The starting design is a 63-residue minibinder against the Protein NO VEIN C-terminal domain-containing protein from an unclassified Parcubacteria group organism. The structures and binding effects described here are computed estimates that only experiments could confirm.

Target sequence: MRKSVRKMGYLPMEKDTLGNDKKGVLGEEYVRRHLESEGYKVVKRIHGERGFDLLASKGKKKLKVEIKTTGNLQGGISDMHSTEFYKKYGKWYLVADRLYILRIDAKFKPVQLDILTKAQVDRYAASHKTVIRVRPTKLQRDLYKGLIKIPSVKLKRIK

Starting design: SREEFLERMRALAQANRRFYRTMESHRRSAGAPRFSAEDQRDMREWRRFVREEAREILRAYLA

In silico complex, binder last:
């Protein structure tokens, strides 16, 4: 498949989203492909559903998916907007059932896809000024000790 | 063994690199020229963990 064909799928963009839209297109494209490889069909969000990027189904199972694309190949998890969470009893919870992180290199080439469950995100999510932060010290320490594991999929370069 | 020592030190170095990449990403996204006081506290807690782990790896190697 030609690289230019995928870029032709760009929609006209708001000024504030021009740079981020390229990342968003890549993220959606690779996460959709991965979900389909697992037998999911990606469906359109309906009914005013908010706080996640994609809805996927496999039989009766439905999966709400949030996507982040980052240039940090070995970094953790970017800060997230509060609209991607809900608050209950003083704690923040991810709206989505899974968080996918597409890691790209400096040339916007996809390298790796990290997959976190809602439970993993919820364990480390906390308020930080105007955003929700997945607390890096606690997360990285638990990863190092093997107390949690985050599945990673290495991506073959396209071209 | 020597192989185990080197493997554990490499793993710790990788974890350390991952932590600081995350902290730098947070700083850049906030548009800040310096790490915040909260970030600096997180980094001190992380450095303490790394020092303790490195000491344990060395102790195990020398035993």

The binder presents two helices. The first lies along the target helix carrying P136, T137, Q140 and Y144, and reaches the target loop from Q74 to D79. The second meets the same target helix, including R141 and K145, and also strand residues H128 and R133. Mutations always refer to the binder.

## Design 1: F19N

F19, in the first helix, rests against target P136, T137 and Q140. Predicted binding strength for F19N is lower than for the running best, here the starting design. Asparagine hydrogen-bonds to the T137 backbone and keeps Q140 but leaves P136, while binder D42 and E53 lose hydrogen bonds. The new polar contact probably cannot replace the lost nonpolar packing.

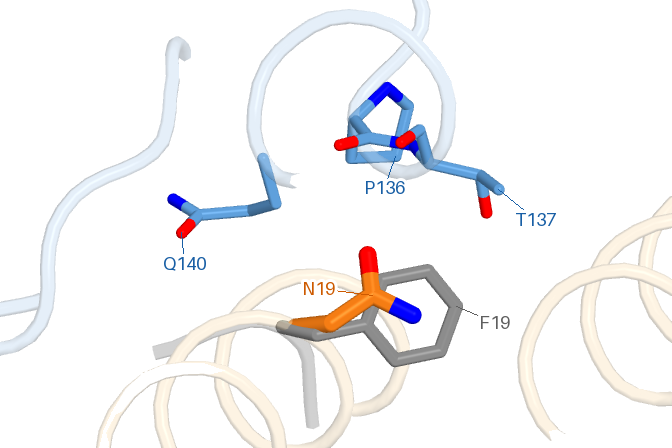
F19N beside target P136, T137 and Q140, with the old side chain gray, the new one orange and target residues blue. Throughout, dashed lines are the polar contacts of just the one model drawn; some don't hold up in repeat predictions, and the text doesn't count them.

## Design 2: R18Q

R18, in the first helix, leans on target Q74 and Q140. The R18Q variant is predicted to bind more tightly than the running best. Glutamine hydrogen-bonds to Q140, and a shorter, neutral side chain may better suit a target surface already rich in positive charge. R18Q is carried forward.

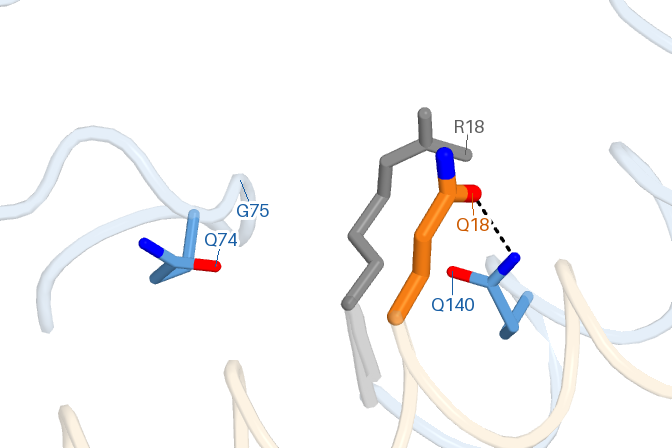
R18Q with target Q74, G75 and Q140.

## Design 3: F49V

F49, in the second helix, lies across target R141, Y144 and K145. With F49V introduced, computed affinity falls sharply. Valine reaches only R141, and binder T22 loses its hydrogen bond to the target G76 backbone. The broad ring is probably needed to cover the tyrosine and the neighbouring aliphatic stems.

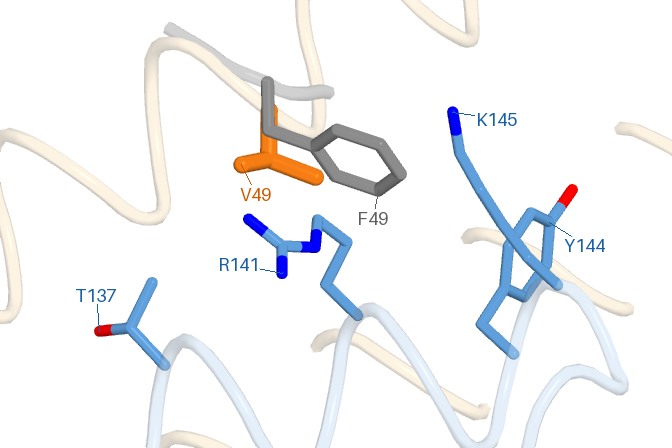
F49V with target T137, R141, Y144 and K145.

## Design 4: F49D

This mutation puts an acid in place of the ring that meets target R141, Y144 and K145. F49D is predicted to leave the binder far less able to bind. No reliable pose emerges. Despite the positive neighbours, the site appears to need nonpolar surface more than opposite charge.

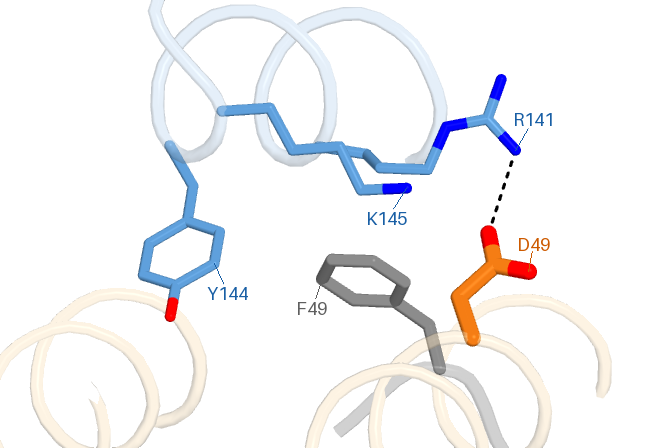
F49D with target R141, Y144 and K145.

## Design 5: L12E

Consider L12E, which changes a first-helix leucine lying against target Y144. Relative to the running best, predicted affinity is greatly lowered. The binder has no dependable placement, plausibly because a carboxylate is costly to bury against an aromatic ring.

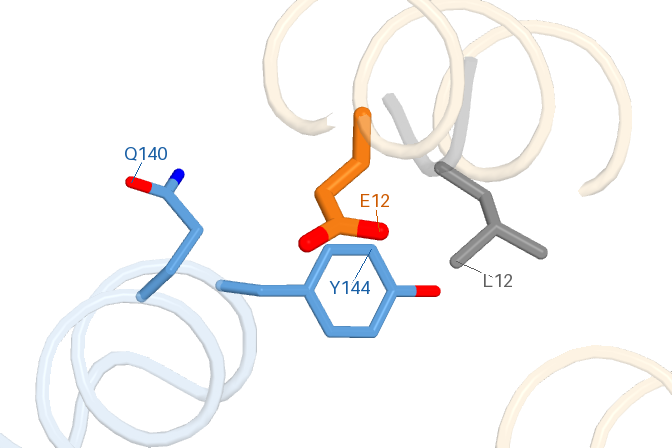
L12E, laid onto the earlier design's pose, with target Q140 and Y144.

## Design 6: F19S

Serine replaces the phenylalanine covering target P136, T137 and Q140. F19S is predicted to perform far worse than the running best. Serine only grazes Q140, and binder T22 and D42 lose hydrogen bonds. New salt bridges, from binder E38 to target R135 and binder E53 to target K145, apparently do not compensate for the vacated space.

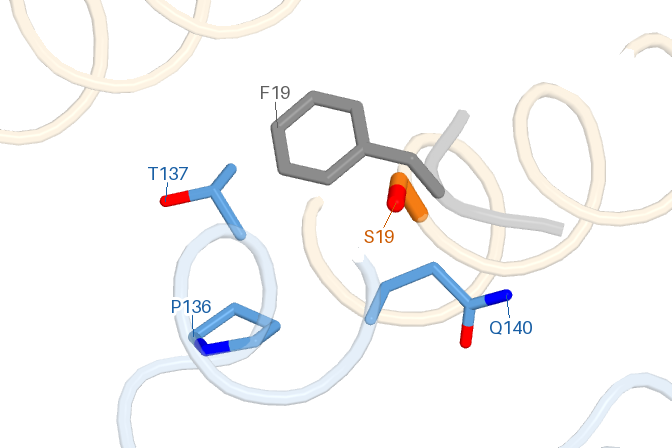
F19S with target P136, T137 and Q140.

## Design 7: D42K

D42, in the second helix, starts out with a backbone hydrogen bond to target T137. Computed binding strength for D42K is far lower than for the running best. The pose becomes uncertain. The likely cause is a positive charge brought near target R133 and R135.

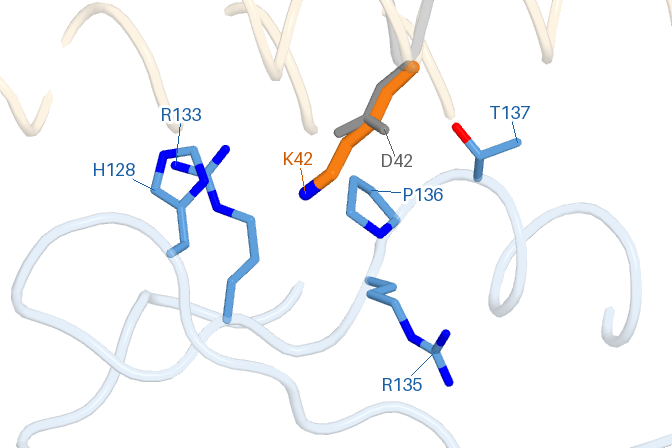
D42K, laid onto the earlier design's pose, with target H128, R133, R135, P136 and T137.

## Design 8: R21A+R28Q+E53D

In the first helix, R21 touches and hydrogen-bonds to target Q74, while R28 has no lasting target contact. In the second, E53 touches and hydrogen-bonds to target Y144. The triple variant is expected to bind more tightly than the running best. A21 still touches Q74 without the hydrogen bond, Q28 stays clear, and D53 keeps both interactions with Y144. The contacts do not explain the gain, and no single mutation can be credited, though reduced positive charge may help. All three are carried forward.

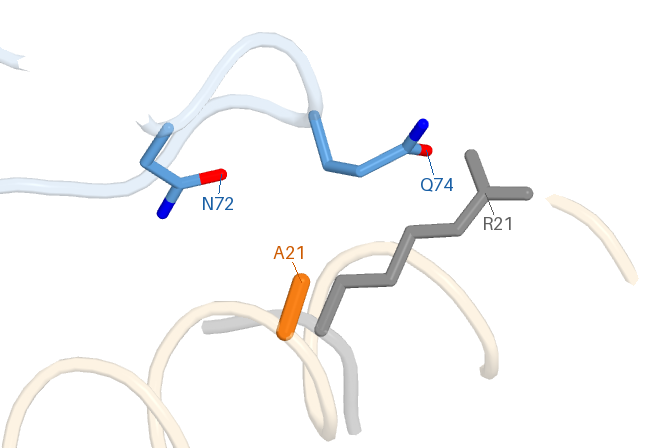
R21A with target N72 and Q74.

## Design 9: L12M

Methionine replaces the leucine beside target Y144. With L12M introduced, predicted affinity falls. The contact with Y144 survives, so the reason is unclear; the flexible, unbranched chain may fit less snugly than leucine.

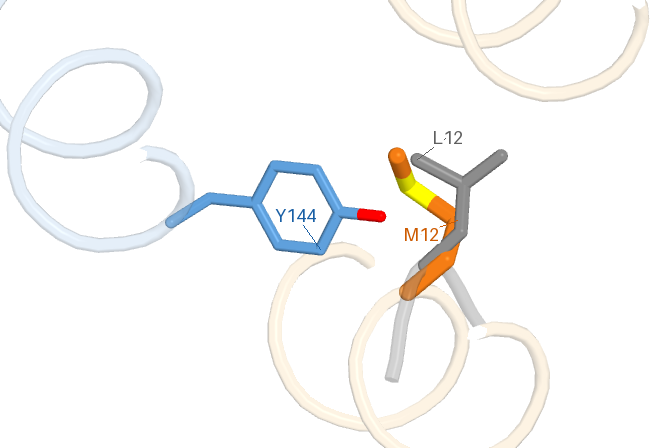
L12M with target Y144.

## Design 10: L12N

Here the leucine against target Y144 becomes a polar residue of similar size. L12N is expected to leave the binder less able to bind than the running best. Asparagine hardly reaches the ring, which suggests that both the shape and the nonpolar character of leucine matter.

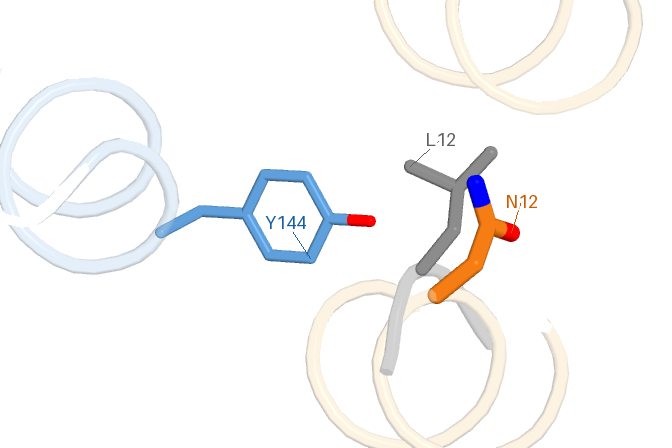
L12N with target Y144.

## Design 11: F19L

Consider F19L, at the position facing target P136, T137 and Q140. Relative to the running best, predicted affinity is raised. Leucine keeps these contacts, and new hydrogen bonds link the binder A15 backbone to target Q140 and binder T22 to the target G75 backbone. Binder E38 leaves target H128, and D42 loses its bond to T137. A smaller side chain that stays nonpolar may let the first helix settle closer. F19L is carried forward.

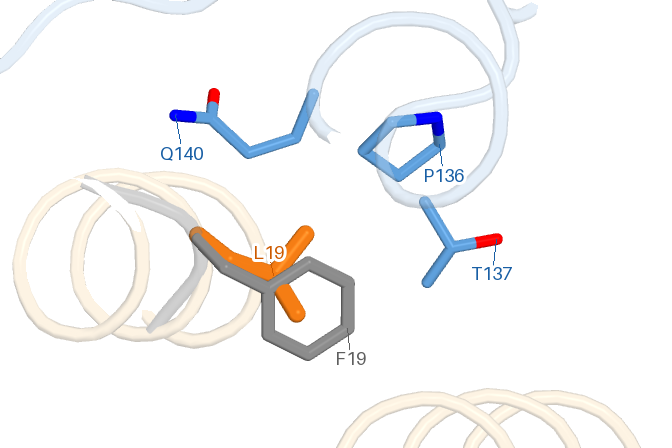
F19L with target P136, T137 and Q140.

## Design 12: A15G

A15, in the first helix, touches target Y144 and hydrogen-bonds through its backbone to Q140. A15G is predicted to perform far worse than the running best. Glycine loses both interactions and only brushes Q140. Removing the methyl group probably leaves a gap and loosens the helix.

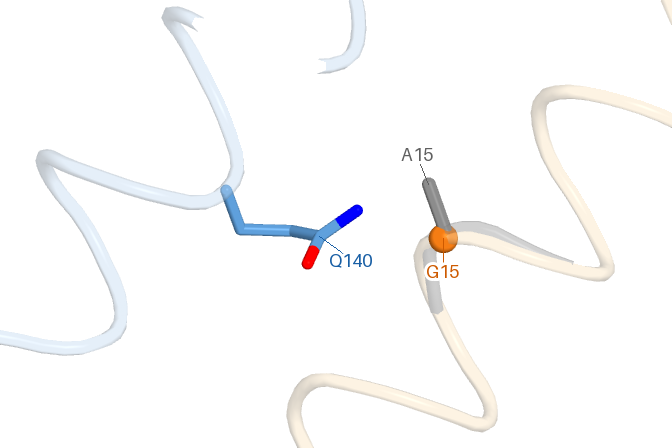
A15G with target Q140, the old binder laid onto the new pose.

## Design 13: D53I

D53 lies against target Y144 and hydrogen-bonds to it. Modelled binding strength for D53I is lower than for the running best. Isoleucine keeps the packing but cannot make the hydrogen bond, and the bond from binder A15 to target Q140 also disappears. This side of the tyrosine seems to favor a polar partner.

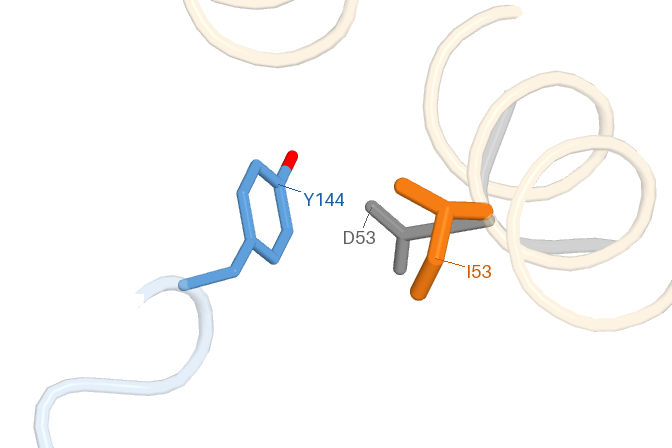
D53I with target Y144.

## Design 14: A21R

A21 touches target Q74, and this mutation restores the original arginine. The A21R variant is predicted to bind about as tightly as the running best. Arginine also touches Q74, with no hydrogen bond. The position appears tolerant, which hints that R21A was not the main source of the gain in design 8. Alanine stays.

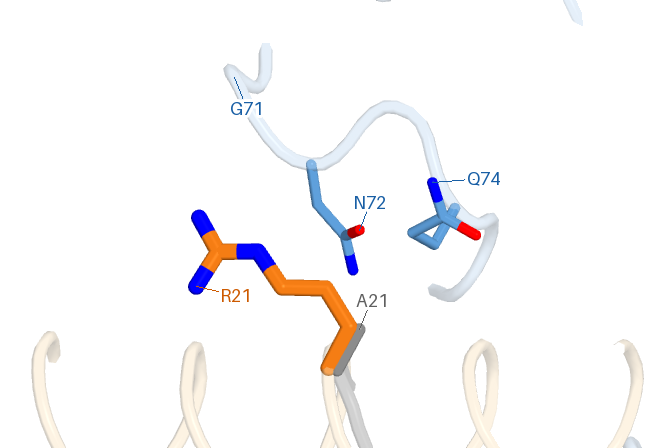
A21R with target G71, N72 and Q74.

## Design 15: H26G

H26, in the first helix, nestles against target D79, R133 and P136 and hydrogen-bonds to R133 and the I77 backbone. With H26G introduced, computed affinity falls steeply. Glycine makes no lasting contact. The histidine probably anchors this end of the helix, combining a flat ring with well-placed polar atoms.

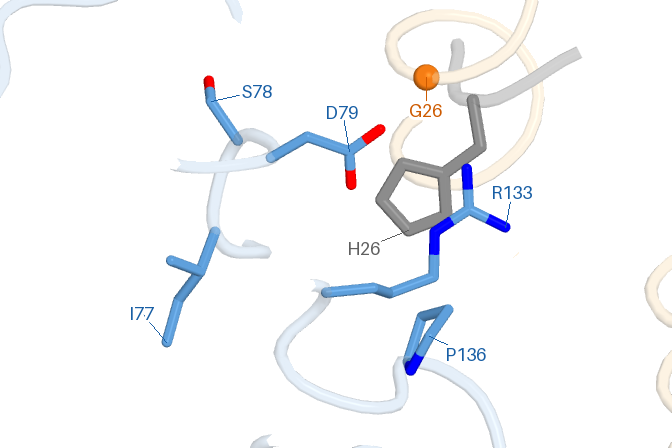
H26G with target I77, S78, D79, R133 and P136.

## Design 16: L12F+L19W+D39K

L12 meets target Y144, L19 covers target P136, T137 and Q140, and second-helix D39 forms a salt bridge with target R133. Together these mutations are predicted to leave the binder far less able to bind. No trustworthy pose is found. The larger rings may crowd the interface and lysine may repel R133, but their effects cannot be separated.

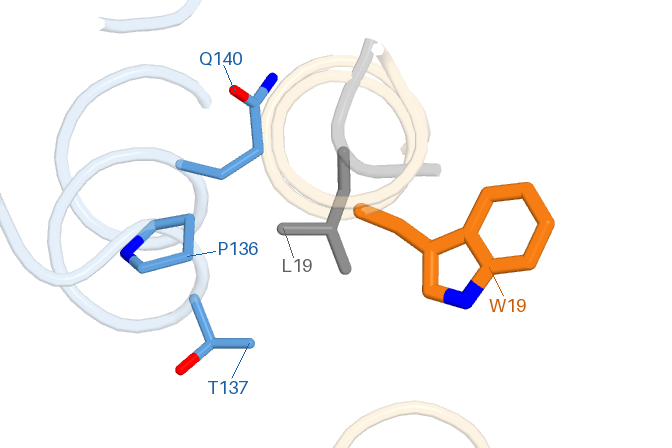
L19W, laid onto the earlier design's pose, with target P136, T137 and Q140.

## Design 17: Q18I+D42P+D53S

Consider Q18I+D42P+D53S. Q18 hydrogen-bonds to target Q140 and the Q74 backbone, D42 now only skims target T137, and D53 hydrogen-bonds to target Y144. Relative to the running best, predicted affinity is lowered. I18 touches G75 and Q140 without hydrogen bonds, P42 still skims T137, and S53 scarcely reaches Y144. Binder A15 and T22 also lose hydrogen bonds, despite some added packing nearby. Lost polar contacts and a proline within a helix could both contribute.

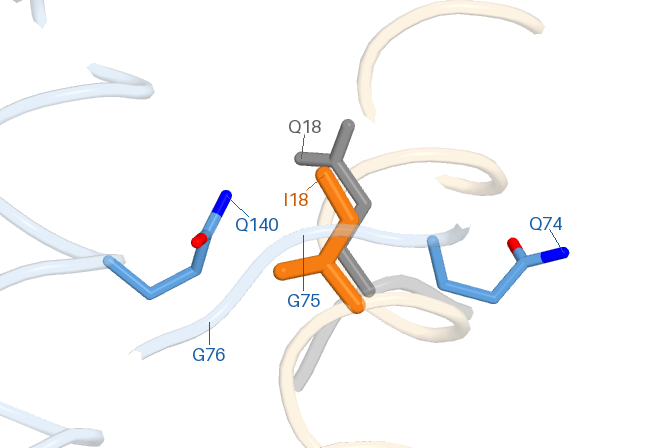
Q18I with target Q74, G75, G76 and Q140.

## What the target wants

The best overall is design 11, carrying R18Q+F19L+R21A+R28Q+E53D. It is predicted to bind far better than the starting design, with a confidently modelled interface.

Final design: SREEFLERMRALAQANRQLYATMESHRQSAGAPRFSAEDQRDMREWRRFVREDAREILRAYLA

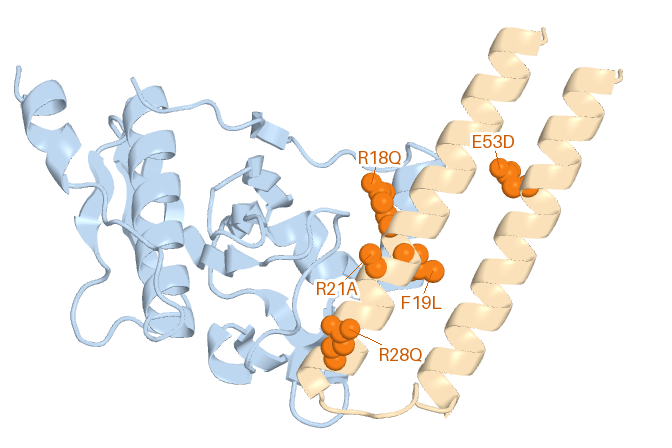
The whole final complex, target pale blue and binder pale orange, with side chains that differ from the start as orange spheres.

The predictions favor close nonpolar packing along the target helix: binder L12, A15 and F49 around target Y144, and a medium-sized leucine at 19 over target P136, T137 and Q140. Binder M23 and W46 extend this surface but are never varied.

Around that core they favor specific polar partners: binder Q18 for target Q74 and Q140, H26 for I77 and R133, and an acid at 53 for Y144. Binder T22 bonds to the target loop and D39 pairs with R133, though neither is tested alone. Position 21 accepts alanine or arginine.

The predictions argue against polar residues at 12, 19 or 49, a small side chain at 49, glycine at 15 or 26, and positive charge at 42, near the target's arginines.